The binder covered a mostly helical surface of ribonuclease VapC from Hyphomicrobiales, together with parts of the adjoining loops and strands. Leucine, phenylalanine, valine and methionine side chains shared this surface with both acidic and basic residues. The binder was an antibody Fv. Every structure and binding outcome described here came from computational prediction, not from measurement.

Target sequence: MIGVDTNVLVRLFVDDDHRQHKLAVRFFDERSADDAVFISVVTVVEFFWVMKRTYKRKPAAILDLLTGMLESEDAIFEKADEIRQVIALARQTGADLADLLIARSGQMAGCRTSVTFDQPAAKLASGMELLK

Starting design: VH: QVQLVQSGSELKKPGASVKVSCKASGYIFKIFLINWVRQAPGQGLEWMGWINFNTGEPTYAQGFTGRFVFSLDTSVSTAYLQISSLKAEDTAVYYCARSLFNLGPDNRYLNTIDVWGQGTTVTVSS VL: DIQMTQSPSTLSASVGDRVTITCRASQSISDYLAWYQQKPGKAPKLLIYKASSLESGVPSRFSGSGSGTEFTLTISSLQPDDFATYYCQQNYGKTFTFGQGTKLEIK

Predicted starting complex, target first:
């Protein structure tokens, strides 16, 4: 099992560096269920942010990429079931994936709420409240 | 090594149906698109459409909406092309081909077909 | 649909010749164009992607250039193995489109 950072994952889906894109494609083509790629929650959050902010991709399209990888036997996600549920909630509500993951992680740890200065997060992400 | 292995040649009569299979061997991320490409005898390549291997959602080229159905069985990593009500003009070699689900700046799928199946000859004659 | 027009439809050449095949798109496709080689009875083979990037294992005598609406495939010194049909393909739109093909024949 081999872990990947955000940059490798980005280069798989974005061909703005042809050499690195081809390397990423070959790396992932060489994986199997017995030698899977590992994707941490930290990588998921950073990947979503980079694709959205740096590469200006629509949130729905980024969620589609993550969903596809979650259904692959050759990719193992940290907390895969929680990530699937949070993706479904992001599609339903329009809330930011990172905000929902923060709120879910707090909920799993027994927090009664999570606080934010971000008004959209407080409005859209169940489990977040605006800090006043 | 990623390979696409297609089912064998078919000889059919007009009005029959055919189902061509395309099995992916080796490692496959479920982020690929499986394209179907037709080549009639002596003719060029004609893109028929693709199926998203992740979602099972097909996209058909103009002129291929109707008698042509793309489907998947992800449990065996296999894509299918079904052609109903076969006509003589359906006589062709049918290729499946992989392209990556690569997302461009405007959410375009910016993919090159990099892996081709060997092709399946479908012959429709009376 | 984005239409792709190749020229010429047939090209006769000798071993050692420099040949150029052109492909024109009906609208700008940036550099989202691929070139394929197909020999009789065989599946197509990717030569060039992203207009100018050489696929792994393809001889360096093959090169691609262009962006926008005009693209070229060049073979700098034609070898016997290069007699085949060549296709361009756009991957800019939500659908793919192939050019009609260029058959490269021995003179």
């Amino acid at each position: 099992m081999i872990g990947v950072d955000t940059n490798v994952l980005v280069r798989l889906f974005v061909d703005d560096d042809h050499r690195q894109h081809k390397l990423a494609v070959r790396f992932f083509d060489e994986r199997s269920a017995d030698d899977a790629v590992f994707i941490s929650v930290v990588t998921v959050v950073e990947f979503f942010w980079v694709m959205k902010r740096t590469y200006k991709r629509k949130p729905a399209a980024i969620l589609d990429l993550l969903t596809g990888m979650l259904e692959s036997e050759d990719a193992i996600f940290e907390k895969a079931d929680e990530i699937r549920q949070v993706i479904a909630l992001a599609r339903q509500t329009g809330a930011d994936l990172a905000d929902l993951l923060i709120a879910r992680s707090g909920q799993m740890a027994g927090c009664r709420t999570s606080v934010t200065f971000d008004q959209p997060a407080a409005k859209l992400a169940s489990g977040m409240e605006l800090l006043k | 090594q990623v390979q696409l292995v297609q089912s064998g040649s078919e000889l059919k009569k007009p009005g029959a149906s055919v189902k061509v299979s395309c099995k992916a061997s080796g490692y496959i991320f479920k982020i690929f698109l499986i394209n179907w490409v037709r080549q009639a005898p002596g003719q060029g390549l004609e893109w028929m459409g693709w199926i998203n291997f992740n979602t099972g959602e097909p996209t058909y080229a103009q002129g291929f909406t109707g008698r042509f159905v793309f489907s998947l069985d992800t449990s065996v990593s296999t894509a299918y092309l079904q052609i109903s009500s076969l006509k003589a003009e359906d006589t062709a070699v049918y290729y499946c081909a992989r392209s990556l689900f690569n997302l461009g700046p405007d959410n375009r799928y910016l993919n090159t077909i990099d892996v081709w199946g060997q092709g399946t000859t479908v012959t429709v004659s009376s | 649909d984005i239409q792709m027009t190749q020229s010429p439809s047939t090209l006769s050449a000798s071993v050692g010749d420099r040949v150029t095949i052109t492909c024109r798109a009906s609208q700008s496709i940036s550099d989202y164009l691929a070139w394929y080689q197909q020999k009789p009875g065989k599946a197509p083979k990717l030569l060039i992607y992203k207009a100018s990037s050489l696929e792994s294992g393809v001889p360096s005598r093959f090169s691609g250039s262009g962006s926008g609406t005009e693209f070229t495939l060049t073979i700098s010194s034609l070898q016997p193995d290069d007699f085949a049909t060549y296709y361009c393909q756009q991957n800019y739109g939500k659908t793919f489109t192939f050019g009609q093909g260029t058959k490269l024949e021995i003179k």

Residues are numbered sequentially along each chain, not by an antibody scheme. Binder residues are marked heavy or light, and all others belong to the target. Each trial modified the running best, initially the starting design.

## Trial 1

The predicted affinity of the heavy Gly104Tyr and light Lys50Arg variant was maintained, and neither substitution was kept. In CDR-L2, arginine retained the hydrogen bond to the target Asp15 backbone, added a salt bridge to that residue and lay against His18. In CDR-H3, tyrosine lost glycine's backbone hydrogen bond to target Arg57. The two effects may have cancelled.

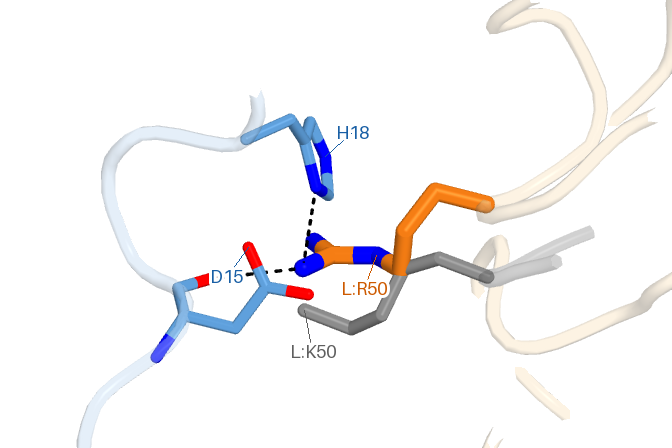
Light Lys50Arg beside target Asp15 and His18, with the old side chain in gray, the new one in orange and target residues in blue. Throughout, dashed lines are the polar contacts of just the one model drawn; only those that persist from model to model count as bonds in the text.

## Trial 2

For heavy Phe101Tyr with heavy Pro105Gln, modelled binding was on a par with the running best, which stood. Within CDR-H3, tyrosine met target Leu65 as phenylalanine had, its hydroxyl finding no evident partner. Glutamine only grazed target Arg57, where proline had packed.

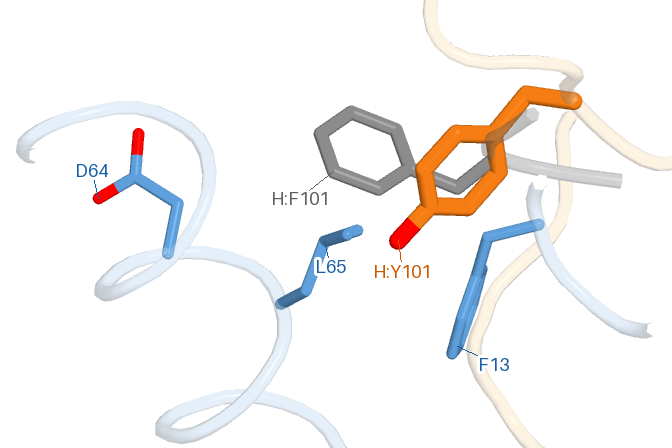
Heavy Phe101Tyr near target Phe13, Asp64 and Leu65.

## Trial 3

When heavy Tyr27Lys and heavy Lys30Asn were tried in CDR-H1, binding held steady in the model, and both were set aside. The new lysine kept tyrosine's contact with target Asp74 and also reached Ser32. Asparagine, replacing a loosely engaged lysine, hydrogen-bonded to the target Glu71 backbone and rested on Ser72. These added contacts brought no net benefit.

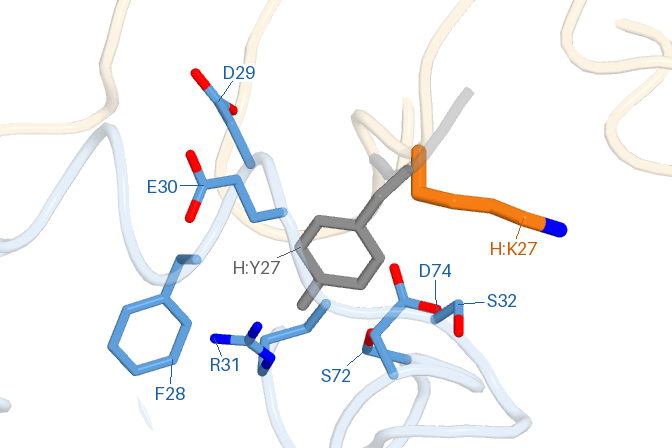
Heavy Tyr27Lys with nearby target residues, including Phe28, Ser32 and Asp74.

## Trial 4

Heavy Lys30Arg seemed not to matter for predicted binding and was not retained. The CDR-H1 lysine had only brushed target Gly68, Glu71 and Ser72. Arginine preserved the positive charge and settled against Glu71, apparently too small a change to register.

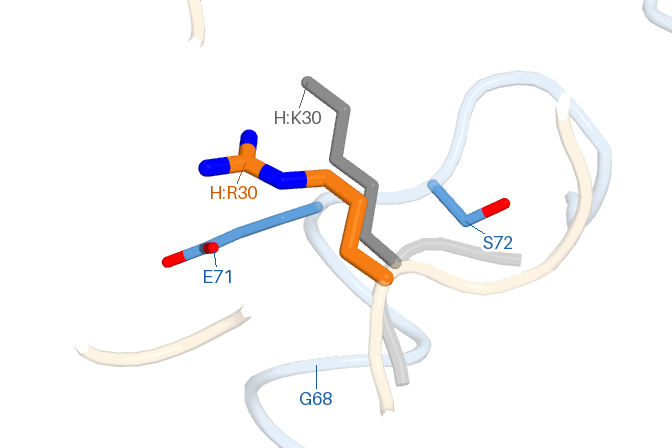
Heavy Lys30Arg beside target Gly68, Glu71 and Ser72.

## Trial 5

The light Ser53Val variant's computed affinity was unchanged, so serine stayed. This CDR-L2 position had made no consistent contact, whereas valine reached target His18. The small nonpolar contact apparently added little.

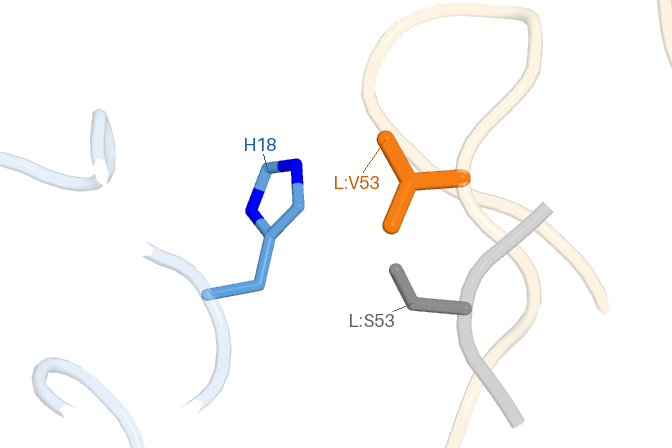
Light Ser53Val next to target His18.

## Trial 6

For heavy Arg98Tyr with heavy Asn102Trp, both in CDR-H3, predicted binding showed a loss relative to the running best, and the pair was dropped. Arginine had formed a salt bridge with target Asp29, while asparagine had skimmed Phe13, Val14, Asp15 and His21. The variant could not be placed reliably on the target, so lost charge pairing and crowding by tryptophan remained only possible explanations.

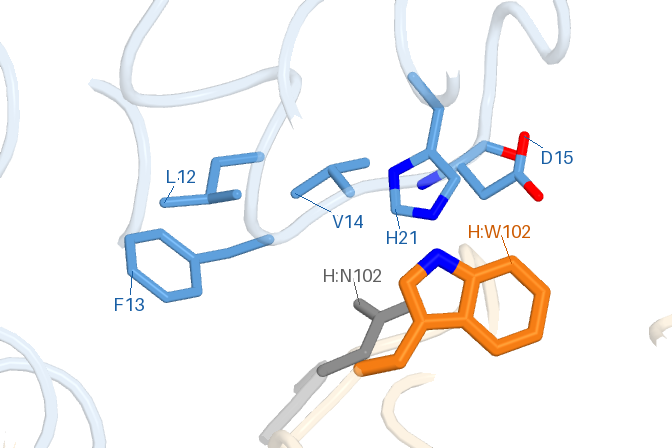
Heavy Asn102Trp near target Leu12, Phe13, Val14, Asp15 and His21.

## Trial 7

With heavy Phe101Lys, modelled binding held steady, leaving the running best in place. The CDR-H3 ring's packing against target Leu65 gave way to faint lysine contacts with Leu12 and Phe13. CDR-H1 contacts also shifted, with heavy Ile28 gaining target Phe28 and Asp74 as heavy Phe29 lost Phe28 and Ser72. The ring appeared dispensable, or its loss was offset.

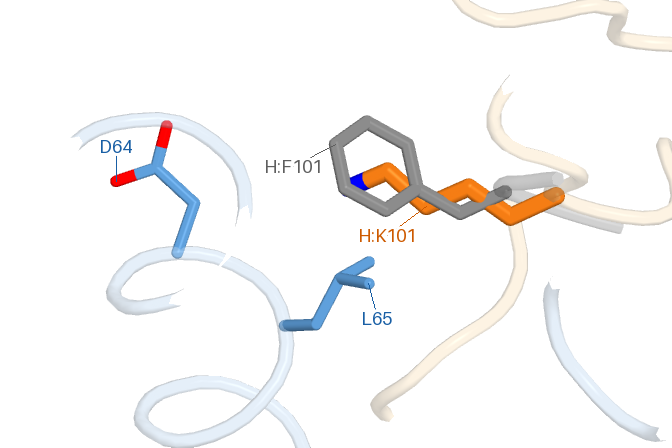
Heavy Phe101Lys with target Asp64 and Leu65.

## Trial 8

Heavy Leu103Met appeared to make no difference to predicted binding and was not adopted. The CDR-H3 leucine had packed against target Arg57 and Ala61, its backbone hydrogen-bonding to Phe13 and Arg57. The variant's placement was uncertain, leaving open whether the similarly nonpolar methionine preserved these contacts.

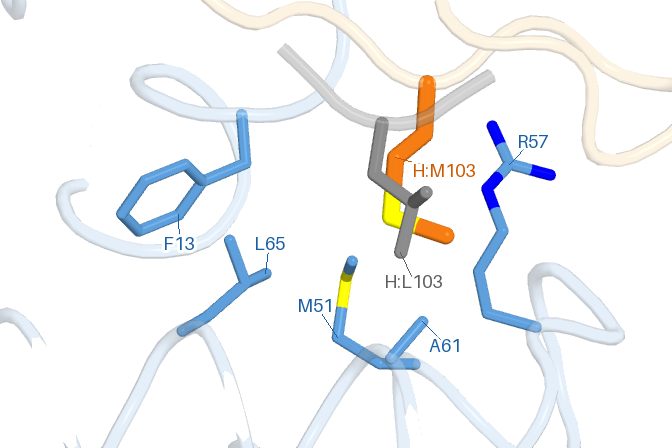
Heavy Leu103Met among target Phe13, Met51, Arg57, Ala61 and Leu65.

## Trial 9

The light Tyr49Asp variant's predicted affinity increased greatly, and it became the running best. This framework tyrosine had made only glancing contact with target Asp15 and His18. Aspartate packed against His18, hydrogen-bonded to it and formed a salt bridge with Lys22. A compact carboxylate probably suited these two residues, which sat one helical turn apart. Elsewhere, heavy Asn54 gained a hydrogen bond to the target Asp64 backbone, and heavy Ile28 reached Phe28 and replaced heavy Tyr27 against Asp74.

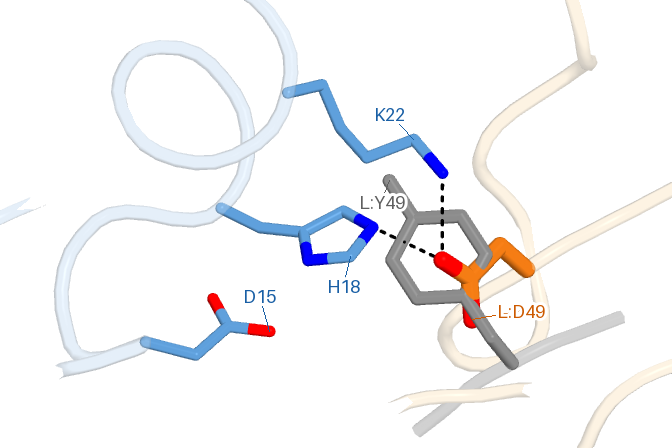
Light Tyr49Asp beside target Asp15, His18 and Lys22.

## Trial 10

For heavy Ile28Met with heavy Pro105Ser, computed binding showed a gain over the running best, and both were carried forward. In CDR-H1, isoleucine had contacted target Phe28, Arg31, Val37 and Asp74, with a backbone hydrogen bond to Ser72. Methionine lay against Phe28, Ser72, Asp74 and Ala75, and heavy Lys30 gained packing against Gly68. In CDR-H3, serine lost proline's slight contact with target Arg57. A better fit of the unbranched methionine or a freer CDR-H3 backbone could have been responsible.

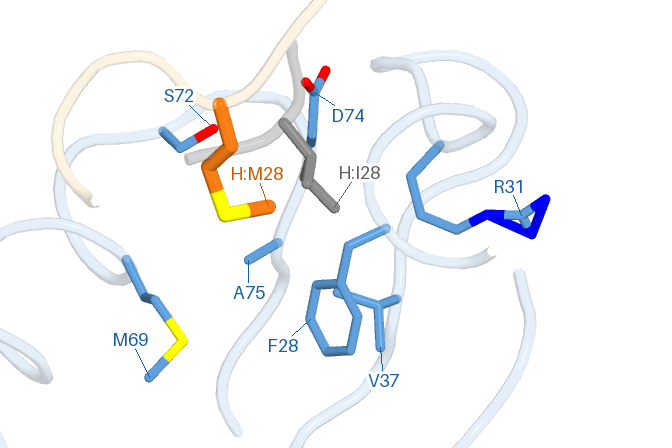
Heavy Ile28Met among target residues including Phe28, Val37, Ser72, Asp74 and Ala75.

## Trial 11

When heavy Ile31Val and heavy Leu100Val were tried, binding dropped in the model, and both were discarded. The CDR-H1 valine kept target Phe13 and Gly68 and added Met69, while the CDR-H3 valine exchanged Leu12 and Phe13 for Val25. Heavy Met28 also lost target Asp74. The shorter side chains may have filled this hydrophobic patch less well, although neither was tested alone.

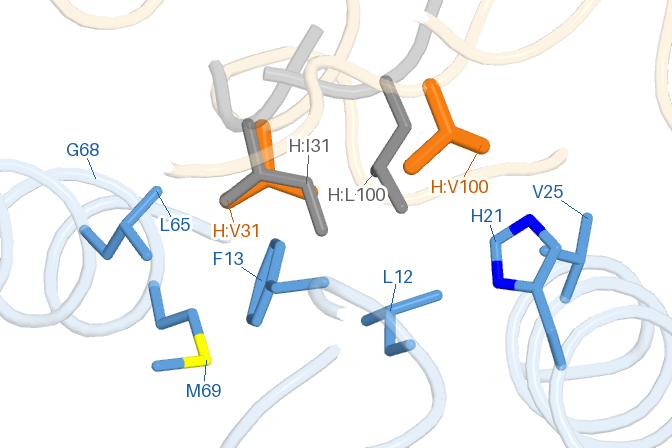
Heavy Ile31Val and heavy Leu100Val with target residues including Leu12, Phe13, Val25, Gly68 and Met69.

## Trial 12

Heavy Phe32Asn with light Asp49Glu seemed to hurt predicted binding severely and was rejected. Glutamate kept the salt bridge to target Lys22 and the packing against His18 but lost the hydrogen bond, perhaps because of its extra length. In CDR-H1, asparagine lost phenylalanine's marginal contact with target Asp29, and heavy Met28 lost Ser72 and Asp74. The ring may have supported that loop, so either substitution could have contributed.

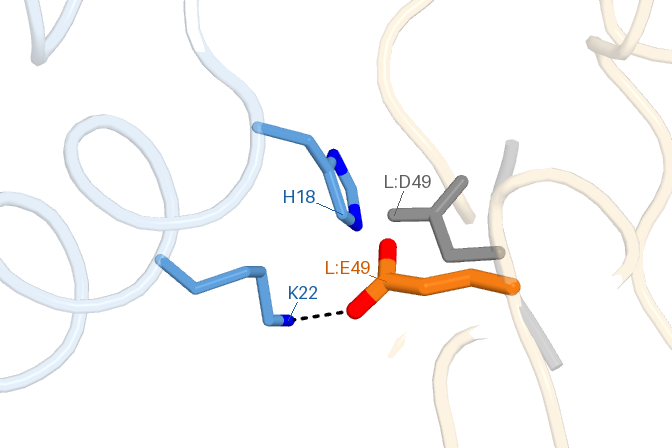
Light Asp49Glu beside target His18 and Lys22.

## Trial 13

The modelled affinity of the heavy Phe101Lys and heavy Asn102Asp variant increased, making it the running best. In CDR-H3, lysine gave up target Leu65 and only grazed Phe13. Aspartate hydrogen-bonded to the target Asp15 backbone, where asparagine had held no stable contact, and heavy Asp106 gained a salt bridge with Arg57. The lysine's neutrality in trial 7 hinted at a role for the aspartate, but the background had since changed and the two may have acted together.

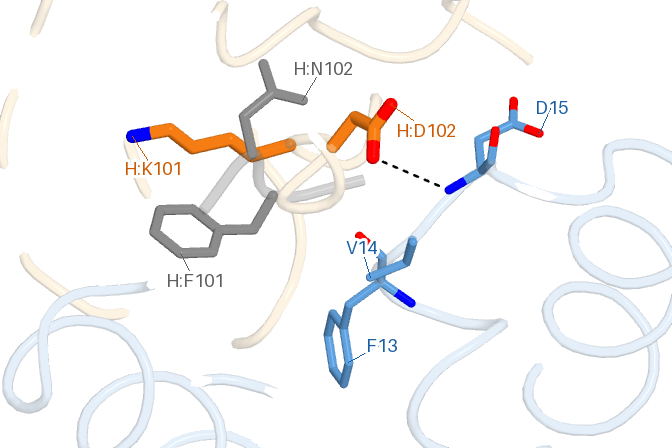
Heavy Asn102Asp and heavy Phe101Lys near target Phe13, Val14 and Asp15, with the old binder laid onto the new pose.

## Trial 14

For heavy Lys30Arg with heavy Leu103Tyr, the predicted result was a gain in binding, and both joined the running best. Arginine stayed against target Gly68 and Glu71 but traded lysine's salt bridge with Glu71 for a hydrogen bond to its backbone. Tyrosine preserved leucine's backbone hydrogen bonds to target Phe13 and Arg57 and its packing against Met51, Arg57 and Leu65, and added packing against Phe13. The larger ring plausibly filled this mostly nonpolar site better. It was never tested alone, however, and the arginine had been shown neutral only in an earlier background.

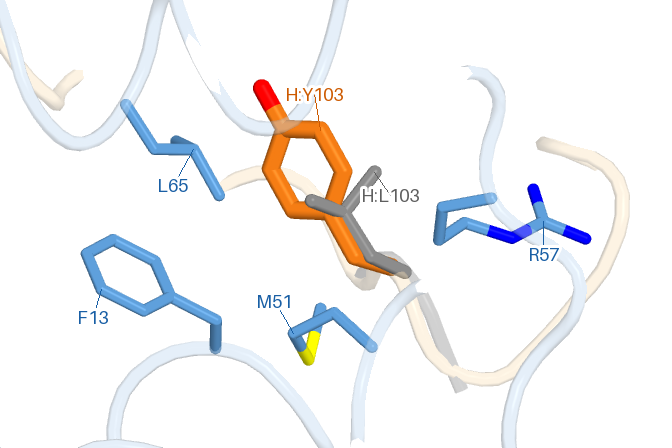
Heavy Leu103Tyr among target Phe13, Met51, Arg57 and Leu65.

## Trial 15

With heavy Ile31Arg and heavy Leu100Phe, modelled binding fell sharply, and neither was kept. Arginine retained target Phe13, exchanged Gly68 for Leu65 and hydrogen-bonded to the Asp64 backbone. Phenylalanine pressed against target Val25, which leucine had only brushed. Heavy Phe29 gained nonpolar contacts, but heavy Met28 lost Ser72, and heavy Arg30 lost Gly68 and its hydrogen bond to Glu71. Added bulk, or a charge on a hydrophobic patch, may have displaced CDR-H1.

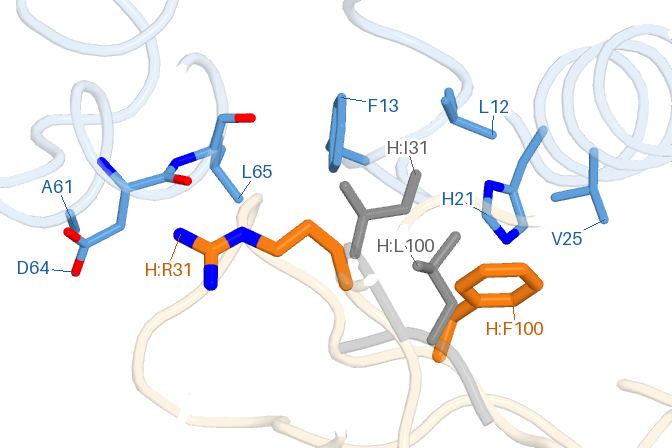
Heavy Ile31Arg and heavy Leu100Phe with target residues including Phe13, Val25, Asp64 and Leu65.

## Trial 16

Heavy Phe32Asn with heavy Leu100Pro appeared to harm predicted binding greatly, and the running best stood. Asparagine again lost the slight contact with target Asp29, while proline rested on Val25 in place of leucine's loose contacts. Heavy Met28 lost target Phe28, Ser72 and Asp74, and heavy Tyr27 took over Phe28 and Asp74. Removing the ring may have unsettled CDR-H1, although proline could also have distorted CDR-H3.

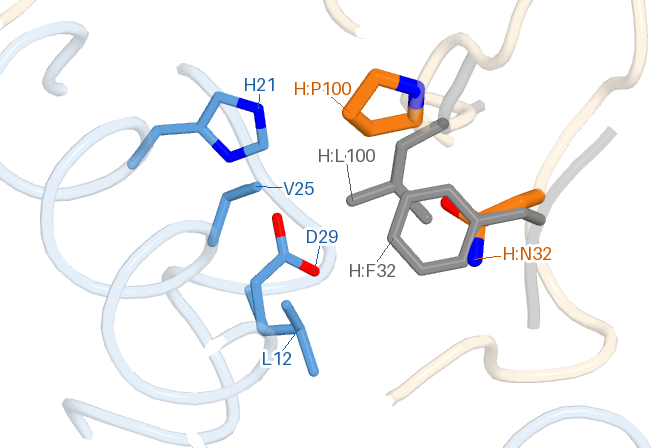
Heavy Leu100Pro and heavy Phe32Asn near target Leu12, His21, Val25 and Asp29.

## The resulting design

The overall best design came from trial 14 and was predicted to bind far better than the start, with a confidently modelled interface. It carried light Tyr49Asp and the heavy substitutions Ile28Met, Lys30Arg, Phe101Lys, Asn102Asp, Leu103Tyr and Pro105Ser.

Final design: VH: QVQLVQSGSELKKPGASVKVSCKASGYMFRIFLINWVRQAPGQGLEWMGWINFNTGEPTYAQGFTGRFVFSLDTSVSTAYLQISSLKAEDTAVYYCARSLKDYGSDNRYLNTIDVWGQGTTVTVSS VL: DIQMTQSPSTLSASVGDRVTITCRASQSISDYLAWYQQKPGKAPKLLIDKASSLESGVPSRFSGSGSGTEFTLTISSLQPDDFATYYCQQNYGKTFTFGQGTKLEIK

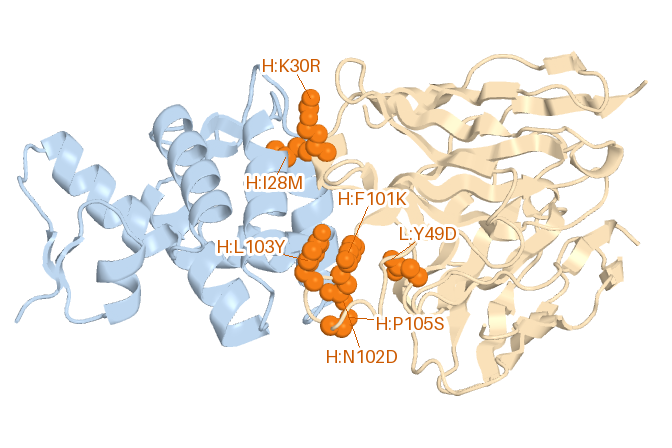
The whole final complex, with the target in pale blue, the binder in pale orange and side chains that differ from the start as orange spheres.

## What the predictions favored

The clearest preference was for a short acidic side chain at light position 49, facing target His18 and Lys22. Aspartate there was the only substitution that improved predicted binding on its own, and light Glu55 also paired with Lys22.

The heavy-chain preferences came from paired substitutions and were less certain. In CDR-H1, the predictions favored a flexible nonpolar heavy Met28 against target Phe28 and Ala75, a long basic residue at heavy position 30 beside Glu71, and heavy Ile31 against Phe13 and Gly68. In CDR-H3, they favored heavy Asp102 as a hydrogen-bond acceptor at the target Asp15 backbone, and aromatic heavy Tyr103 among Phe13, Met51, Arg57 and Leu65, with its backbone hydrogen bonds intact. Salt bridges joined heavy Arg98 to target Asp29 and heavy Asp106 to Arg57.

The changes to avoid, each seen only in a pair, were lengthening light Asp49, replacing heavy Phe32 with asparagine, exchanging heavy Ile31 or heavy Leu100 for smaller or bulkier residues, and removing heavy Arg98 while placing tryptophan at heavy position 102. Extra contacts alone, as at light position 53, often changed nothing. The predictions favored well-matched polar partners around a nonpolar center, with the packing of CDR-H1 preserved.